# A nanobody against a Ralstonia phage tail assembly chaperone

The surface this nanobody covers, on a phage tail assembly chaperone from Ralstonia solanacearum, is largely helical, with strand and loop along its margins and charged side chains interspersed among greasy ones. All structures and binding effects here are calculated, not measured.

Target sequence: MSFKIALSETYRAPVEVTLPNEAGEAETSEFTAVFRRCTTTQLTELAEKSPRLVMAEVLAGWDGLVNGDGTAVPVTVDTRAALLEIPQALQALNQSFWTSVSTARAKN

Starting nanobody: QVQLVESGGGLVQVGGSLRLSCVVSGSISSNYPIGWYRQAPGKRREMVADISSSGYPLYAGSVKGRFTISRDNAKKTSYLQMNNVKPEDTGVYYCRLLDLEDYWGQGTQVTVSS

Predicted starting complex, target first:
């Protein structure tokens, strides 16, 4: 597959979130984040910013995030705010983003 | 050291349009995401839209399709274009740089009349 210089504006990356359930056992959930592509200059600037500010800049949406009744969580300023207020979700999103821009993932 | 000044508020008829502006000034070396909020009397301040430093917008469900947020980084200005306004859009509108504490503007009043 040839490298295409005209890259898509966004791309998808997996997100794994681990939270304790009501019994105190660790449960891992998955969803897909939609991230905005960043230039090298933009990534250098983002590396100095908090995880919350990074997500405000790059998180364009998601797929596979559901409510307790199984309905999809729509992408709005309110739902994004609610998602980012979950500490493990914010951490997982931030890790997914920085992994997605790195070429070193396969070697570690 | 960072100041935000909202402008463009006023009286607008139901179904009408209004454009708000937010000018950022002061000692800041990079562009930040900008959020627009509103507060009606007796209600919580709520975010209606934000825009990333690169110009990618996100909206509250209540305004999506009616409001458009934009920015001009050269002028350090964000715009909120309010179309098809409704009585529930009445309130004081504020802008804020995201994740930079204490950078609220003074607000601009929008009043939607029948």
């Amino acid at each position: 597959m040839s490298f295409k210089i005209a890259l898509s504006e966004t791309y998808r990356a997996p997100v794994e979130v681990t939270l304790p359930n009501e019994a105190g056992e660790a449960e891992t959930s998955e969803f897909t984040a939609v991230f905005r592509r960043c230039t090298t200059t933009q990534l250098t600037e983002l590396a100095e910013k908090s995880p919350r500010l990074v997500m405000a800049e790059v998180l364009a949406g998601w797929d596979g995030l559901v409510n307790g009744d199984g309905t999809a969580v729509p992408v709005t300023v309110d739902t994004r705010a609610a998602l980012l207020e979950i500490p493990q979700a914010l951490q997982a999103l931030n890790q997914s983003f920085w992994t997605s821009v790195s070429t070193a993932r396969a070697k570690n | 050291q960072v100041q935000l000044v909202e402008s463009g508020g006023g009286l607008v008829q139901v179904g009408g349009s209004l454009r708000l502006s937010c000018v950022v000034s002061g000692s800041i070396s990079s562009n930040y995401p900008i959020g627009w909020y509103r507060q009606a009397p007796g209600k919580r301040r709520e975010m209606v839209a934000d825009i990333s430093s690169s110009g990618y917008p996100l909206y509250a469900g209540s305004v999506k399709g009616r409001f458009t947020i934009s920015r001009d980084n050269a002028k350090k200005t964000s715009y909120l274009q309010m179309n098809n306004v409704k009585p529930e859009d009445t309130g004081v509108y504020y802008c804020r740089l995201l994740d930079l504490e204490d950078y609220w503007g003074q607000g601009t009043q929008v009043t939607v009349s029948s």

Numbering runs sequentially along each chain, with no antibody scheme. At the outset, the binder's CDR2 reaches the target's Glu57 through a run of serines, lies across its Val75 to Val77 stretch, and pairs with its Arg80. CDR1 and CDR3 converge on the target's Leu53. Every swap is in the binder, and each variant is built on and compared with the current lead, initially this starting design.

## 1. p.Asp50Asn + p.Asp99Ser

Against this target, p.Asp50Asn + p.Asp99Ser is predicted to be strongly unfavorable. In the lead, Asp50 of CDR2 forms a salt bridge with the target's Arg80, while Asp99 of CDR3 hydrogen-bonds to the target's Ser50 and rests on its Leu53. The variant cannot be placed reliably. Losing both negative charges is a plausible cause, though their shares cannot be separated.

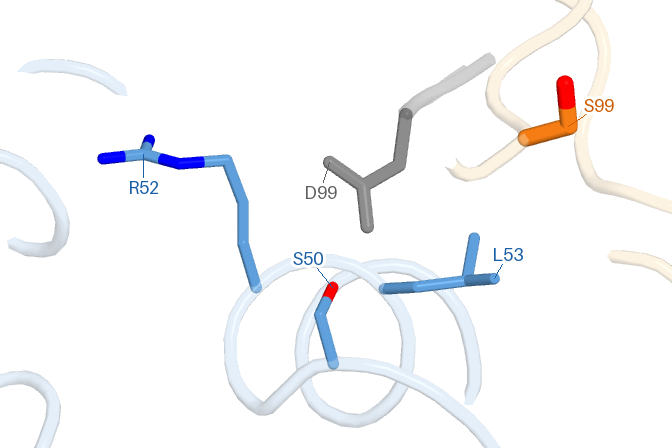
The p.Asp99Ser swap, laid onto the earlier pose near target Ser50, Arg52 and Leu53, with the old side chain gray, the new one orange and target residues blue. Dashes in these pictures mark polar contacts in a single prediction; the text goes by what most predictions agree on, which may be fewer bonds.

## 2. p.Asp99His

Under p.Asp99His, predicted affinity falls. A bulkier, mostly neutral ring replaces the carboxylate that bonded to the target's Ser50, and no dependable pose emerges. With the target's Arg52 nearby, I suspect this site prefers an acid.

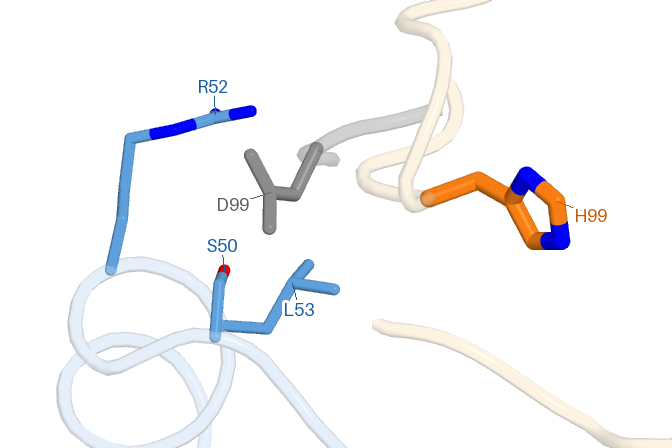
The p.Asp99His swap beside target Ser50, Arg52 and Leu53.

## 3. p.Leu58Gly

The computed verdict on p.Leu58Gly is a loss. Leu58 of CDR2 lies against the target's Val75, Thr76, Val77 and Arg80, whereas glycine only grazes Val77. The binder's Asp99 picks up a salt bridge to the target's Arg52, but that apparently cannot pay for stripping the hydrophobic cover from this patch.

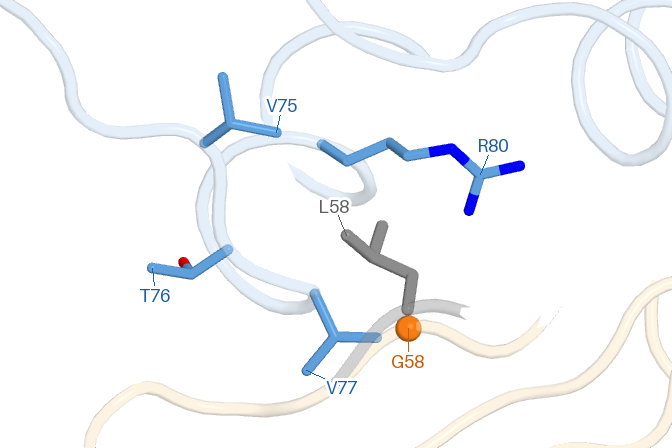
The p.Leu58Gly swap with target Val75, Thr76, Val77 and Arg80.

## 4. p.Ser52Phe + p.Tyr56Asp

The model suggests that p.Ser52Phe + p.Tyr56Asp greatly loosens binding. In the lead's CDR2, Ser52 sits against the target's Glu57, and Tyr56 touches the target's Arg36 and hydrogen-bonds to its Glu9. The variant has no trustworthy pose. Phenylalanine may crowd a serine-sized space, and aspartate may be unwelcome near the target's glutamates.

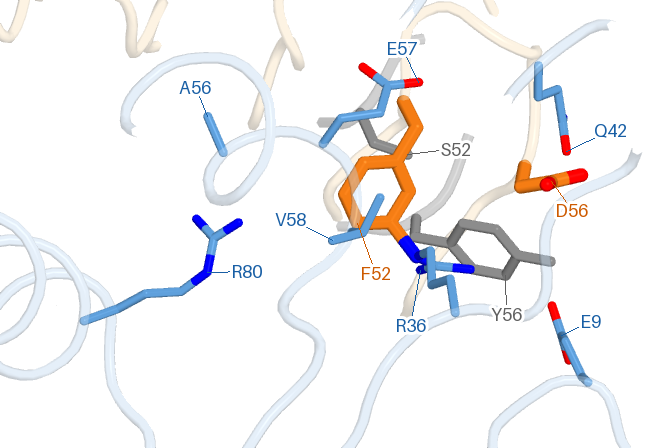
The p.Ser52Phe + p.Tyr56Asp swaps among target residues including Glu9, Arg36 and Glu57.

## 5. p.Tyr59Asn + p.Asp99Asn

The pair p.Tyr59Asn + p.Asp99Asn is predicted to be unfavorable. Binder position 59, in CDR2, keeps its hydrogen bond to the target's Val77, understandably, since it runs backbone to backbone. Asn99, however, loses the bond to the target's Ser50 and scarcely reaches its Leu53, making it the likelier culprit. New hydrogen bonds from binder Tyr56 to target Ala60 and from binder Gly61 to target Asp78 do not compensate.

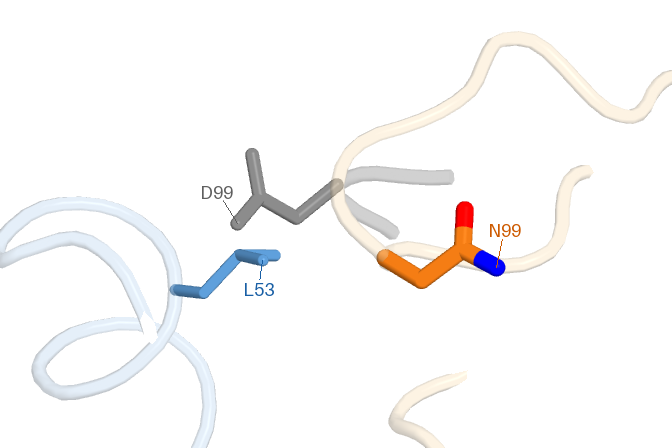
The p.Asp99Asn swap near target Leu53, with the old binder laid onto the new pose.

## 6. p.Ser30Phe + p.Asp50Met

With p.Ser30Phe + p.Asp50Met, modeled affinity drops steeply, and the binder's placement becomes uncertain. Ser30 of CDR1 has no persistent target contact in the lead. Suspicion therefore falls on binder position 50, where methionine cannot reproduce the salt bridge to the target's Arg80.

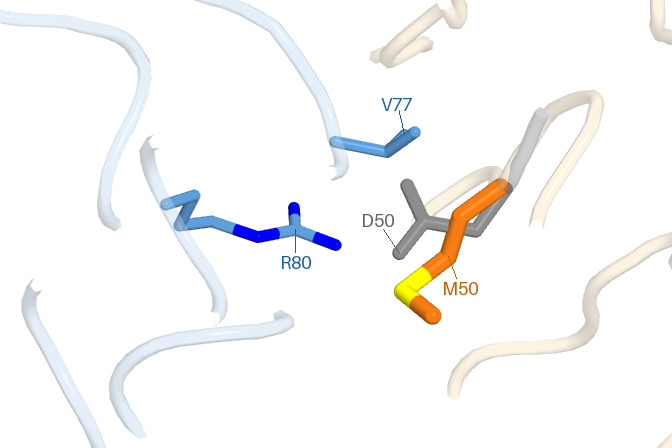
The p.Asp50Met swap, laid onto the earlier pose beside target Val77 and Arg80.

## 7. p.Leu100Thr

For p.Leu100Thr, the computed verdict is a gain. Neither leucine nor threonine at this CDR3 position holds a steady contact with the target, so the contacts do not explain it. A smaller, more polar residue may simply suit the loop. This variant becomes the current lead, and Thr100 is carried forward.

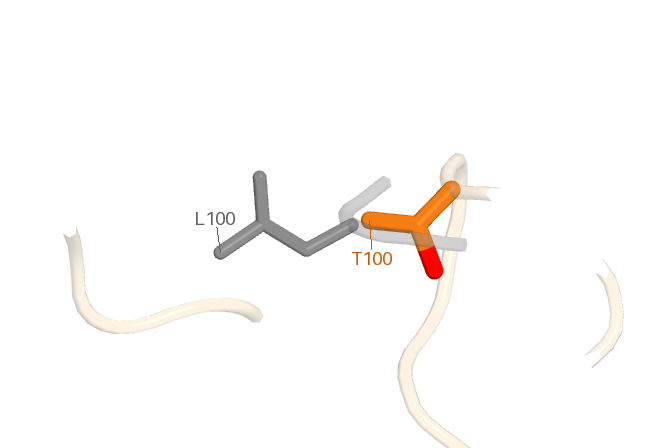
The p.Leu100Thr swap, with no target residue close enough to draw.

## 8. p.Tyr32Phe + p.Asp50Tyr

Modeling suggests that p.Tyr32Phe + p.Asp50Tyr weakens binding severely. In the lead, Tyr32 of CDR1 leans on the target's Leu53, and Asp50 touches the target's Val77 while pairing with its Arg80. No convincing pose survives. Removing a hydroxyl at position 32 seems the milder change beside replacing a short acid with a large ring, although neither is tested alone.

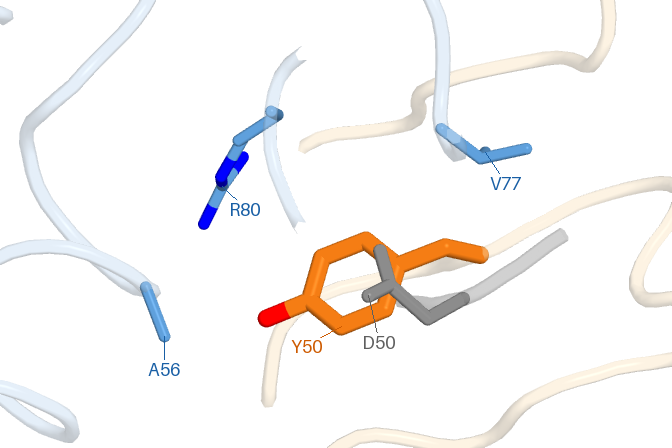
The p.Asp50Tyr swap with target Ala56, Val77 and Arg80.

## 9. p.Pro33Thr

The single swap p.Pro33Thr is predicted to be highly unfavorable. Pro33 of CDR1 rests on the target's Leu53; threonine instead hydrogen-bonds to the target's Glu57 through both backbone and side chain, and the pose shifts. Binder Tyr32 leaves target Leu53, and binder Ser54 loses its bonds to Glu57. In exchange, binder Tyr56 meets target Ala60 and binder Asp99 pairs with target Lys49. Proline, rigid and lacking a backbone NH, probably keeps the interface in a better register.

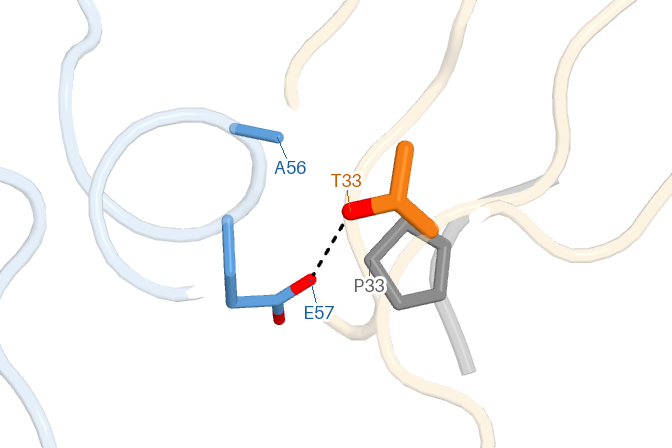
The p.Pro33Thr swap near target Ala56 and Glu57, with the old binder laid onto the new pose.

## 10. p.Leu58Glu + p.Asp102Ser

Under p.Leu58Glu + p.Asp102Ser, expected affinity falls sharply. Glu58 touches the same target residues as leucine, Val75 to Val77 and Arg80, while position 102 in CDR3 has no lasting contact before or after. The contacts alone offer no explanation. My reading is that burying a carboxylate against valines is costly, especially as it makes no salt bridge to Arg80.

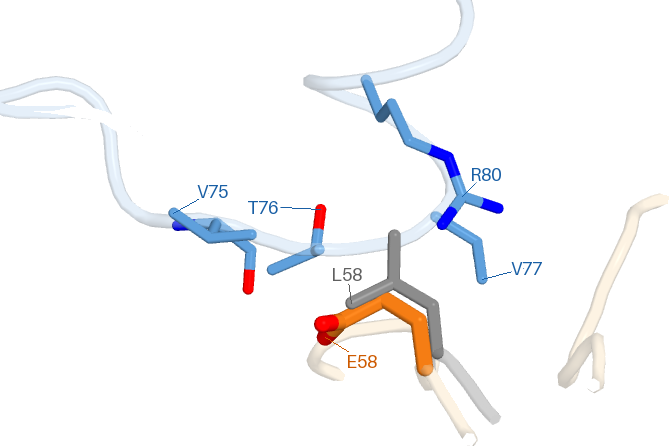
The p.Leu58Glu swap against target Val75, Thr76, Val77 and Arg80.

## 11. p.Asn31Ile + p.Tyr56Gly + p.Leu58Met

The calculation counts p.Asn31Ile + p.Tyr56Gly + p.Leu58Met as a gain. Where Asn31 of CDR1 had no regular partner, isoleucine nestles against the target's Glu45, Leu46 and Glu57. Gly56 trades tyrosine's packing on the target's Arg36 for a backbone hydrogen bond to it. The longer, flexible Met58 keeps leucine's contacts and also reaches the target's Ala60.

Nearby, binder Ser29 and Ser30 gain hydrogen bonds to target Lys49 and Glu45, respectively. Binder Tyr32 comes off target Leu53, and binder Ser54 retains only its backbone bond to target Glu57. Broader hydrophobic coverage probably helps, but no single swap can take the credit. All three pass into the new lead.

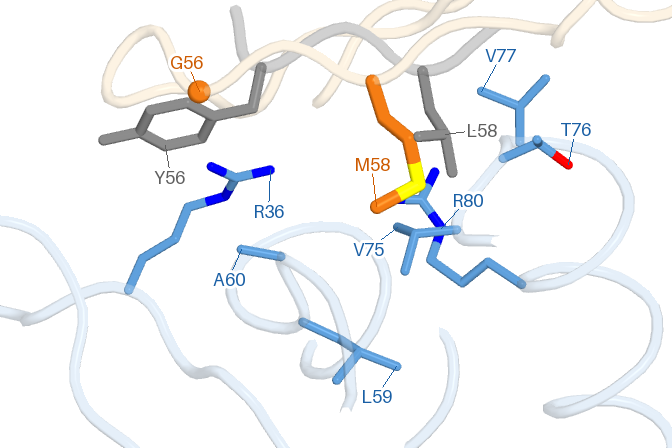
The p.Leu58Met + p.Tyr56Gly swaps with target residues including Arg36, Ala60, Val77 and Arg80.

## 12. p.Ser54Gly + p.Gly56Tyr + p.Thr100Ser

The modeled complex indicates that p.Ser54Gly + p.Gly56Tyr + p.Thr100Ser loosens binding. Gly54 loses serine's backbone bond to the target's Glu57 and merely brushes that residue and Arg36. The restored Tyr56 lies on the target's Ala60 but gives up the backbone bond to Arg36. Binder position 100 still has no steady partner, so the lost CDR2 bonds are the most visible explanation.

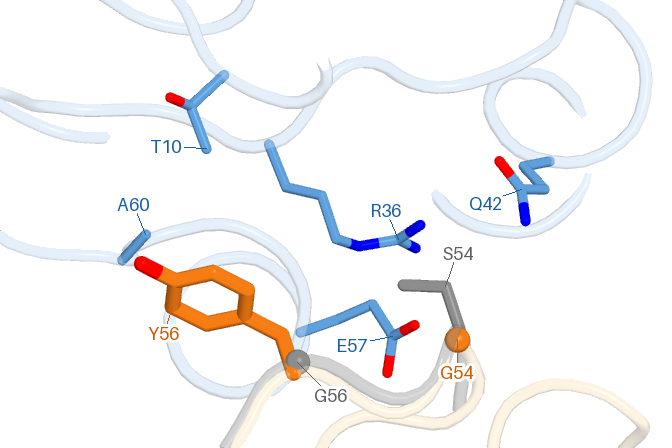
The p.Ser54Gly + p.Gly56Tyr swaps near target Arg36, Gln42, Glu57 and Ala60.

## 13. p.Asp50Trp + p.Gly56Asp

For this target, p.Asp50Trp + p.Gly56Asp is computed to be very unfavorable. The swaps replace both the acid paired with the target's Arg80 and the glycine bonded to its Arg36, and the variant finds no reliable pose. Tryptophan is neutral and far bulkier than aspartate, and an acid at binder position 56 evidently does not rescue it.

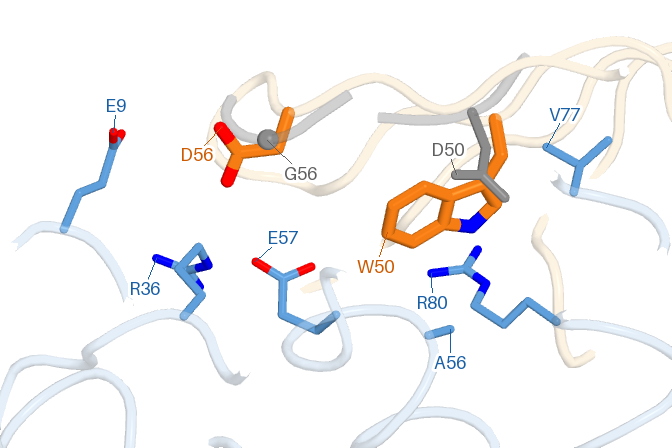
The p.Asp50Trp + p.Gly56Asp swaps among target residues including Arg36, Glu57, Val77 and Arg80.

## 14. p.Asp99Glu + p.Glu101Pro

With p.Asp99Glu + p.Glu101Pro, predicted affinity rises. In the current lead, Asp99 only rests on the target's Leu53. Glutamate, a methylene longer, keeps that contact, lies along the target's Arg52 and forms a salt bridge with it. Position 101 makes no steady contact either way, though proline could help by stiffening CDR3. Both swaps are carried forward in the new lead.

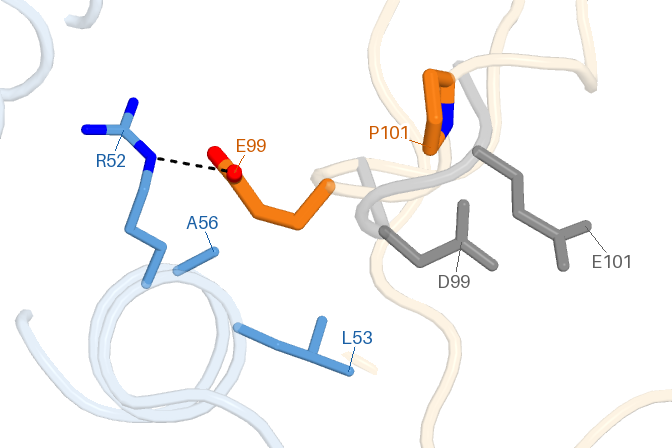
The p.Asp99Glu + p.Glu101Pro swaps with target Arg52, Leu53 and Ala56.

## 15. p.Ile31Ser + p.Met58Leu + p.Glu99Asp

The predicted verdict on p.Ile31Ser + p.Met58Leu + p.Glu99Asp is a large loss. Ser31 abandons isoleucine's packing on the target's Glu45, Leu46 and Glu57 for a backbone bond to its Lys49, which binder Ser29 releases. Leu58 falls short of the target's Ala60, and Asp99 no longer reaches its Arg52. Each shorter side chain surrenders contact, and the costs probably add up.

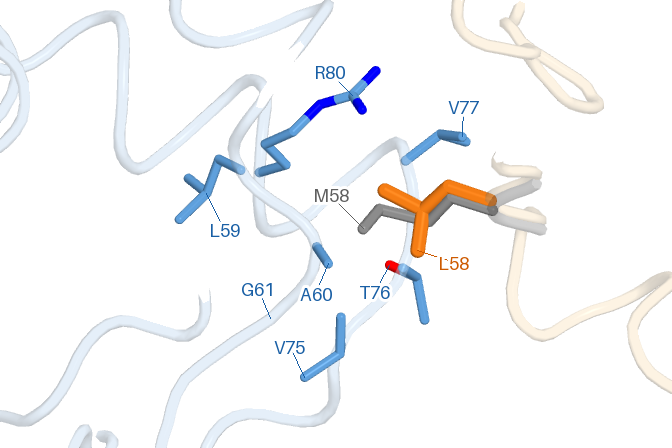
The p.Met58Leu swap with target residues including Ala60, Val75, Val77 and Arg80.

## 16. p.Ser54Asn + p.Gly56Ile

The model suggests that p.Ser54Asn + p.Gly56Ile loosens binding considerably. Asn54 lies against the target's Arg36, and Ile56 against its Arg36 and Ala60, but the backbone bonds from these positions to target Glu57 and Arg36 are gone. A new bond from binder Lys64 to the target's Val75 backbone does not make up for it. Larger side chains may keep this turn from approaching closely.

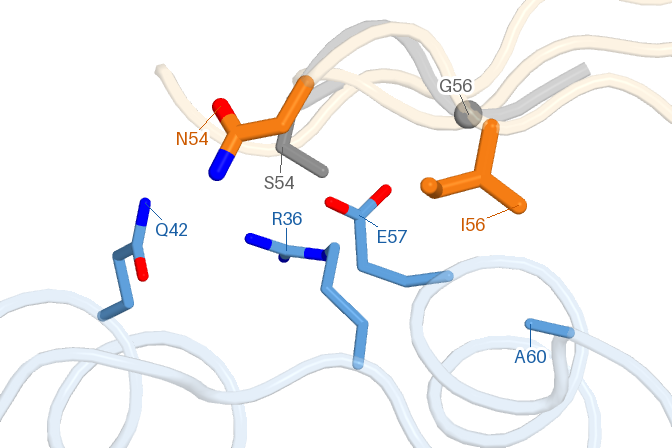
The p.Ser54Asn + p.Gly56Ile swaps near target Arg36, Gln42, Glu57 and Ala60.

## 17. p.Ser52Tyr + p.Met58Tyr + p.Leu98Asn

The combination p.Ser52Tyr + p.Met58Tyr + p.Leu98Asn is expected to be strongly unfavorable, and its pose is unresolved. In the lead, Ser52 abuts the target's Glu57, Met58 fills the patch between its Ala60 and Val77, and Leu98 of CDR3 covers its Ala56. The rings may be too bulky and asparagine too polar, but the blame cannot be apportioned.

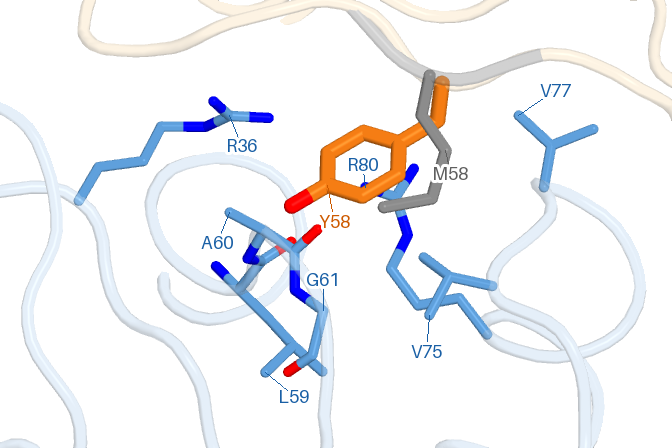
The p.Met58Tyr swap, laid onto the earlier pose among target residues including Ala60, Val75, Val77 and Arg80.

## 18. p.Ser54Ile + p.Gly56Asp

Under p.Ser54Ile + p.Gly56Asp, computed affinity declines steeply. Both new side chains lean on the target's Arg36, yet Asp56 forms no salt bridge with it. The backbone bonds to target Glu57 and Arg36 disappear, as in variants 12 and 16, suggesting that they matter more than side-chain packing here.

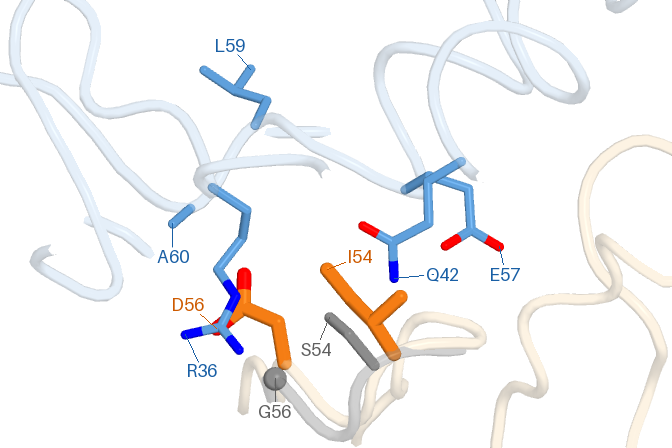
The p.Ser54Ile + p.Gly56Asp swaps near target Arg36, Gln42, Glu57, Leu59 and Ala60.

## The final design and what the target wants

The best design is variant 14, which carries p.Asn31Ile + p.Tyr56Gly + p.Leu58Met + p.Asp99Glu + p.Leu100Thr + p.Glu101Pro. It is predicted to bind far better than the starting nanobody, with a confidently modeled interface.

Final nanobody: QVQLVESGGGLVQVGGSLRLSCVVSGSISSIYPIGWYRQAPGKRREMVADISSSGGPMYAGSVKGRFTISRDNAKKTSYLQMNNVKPEDTGVYYCRLLETPDYWGQGTQVTVSS

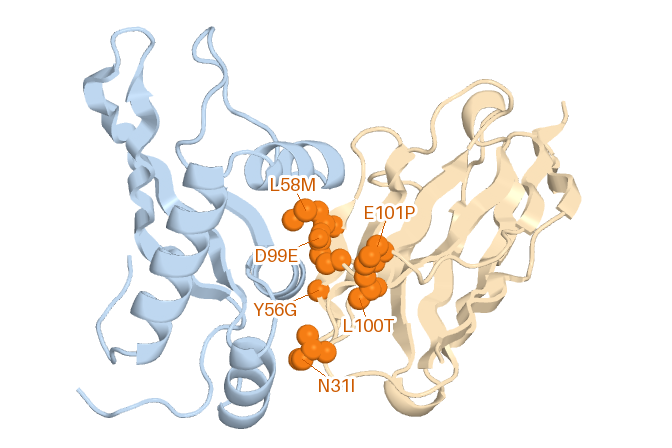
The whole final complex, with the target pale blue, the binder pale orange and side chains that differ from the start as orange spheres.

The predictions favor an acid at binder position 50 for the target's Arg80, and another at 99, preferably glutamate, for its Arg52. Every variant replacing Asp50 loses a credible pose, though always alongside another swap.

They also favor nonpolar cover: Ile31 against the target's Leu46, Pro33 on its Leu53, and a flexible Met58 spanning its Ala60 and Val75 to Val77. Binder Met47 and Leu98 add packing on target Val77 and Ala56, and the backbone of binder position 59 bonds to Val77. In CDR2, small residues fare best, with Ser52, Ser53 and Ser54 around the target's Glu57 and Gly56 beside its Arg36. Thr100 and Pro101 belong to the favored CDR3 without any steady target contact.

On these predictions, avoid neutralizing either acid, replacing Pro33 with a hydrogen-bond donor, emptying or charging position 58, putting rings at 52, or trading the backbone bonds at 54 and 56 for side-chain bulk.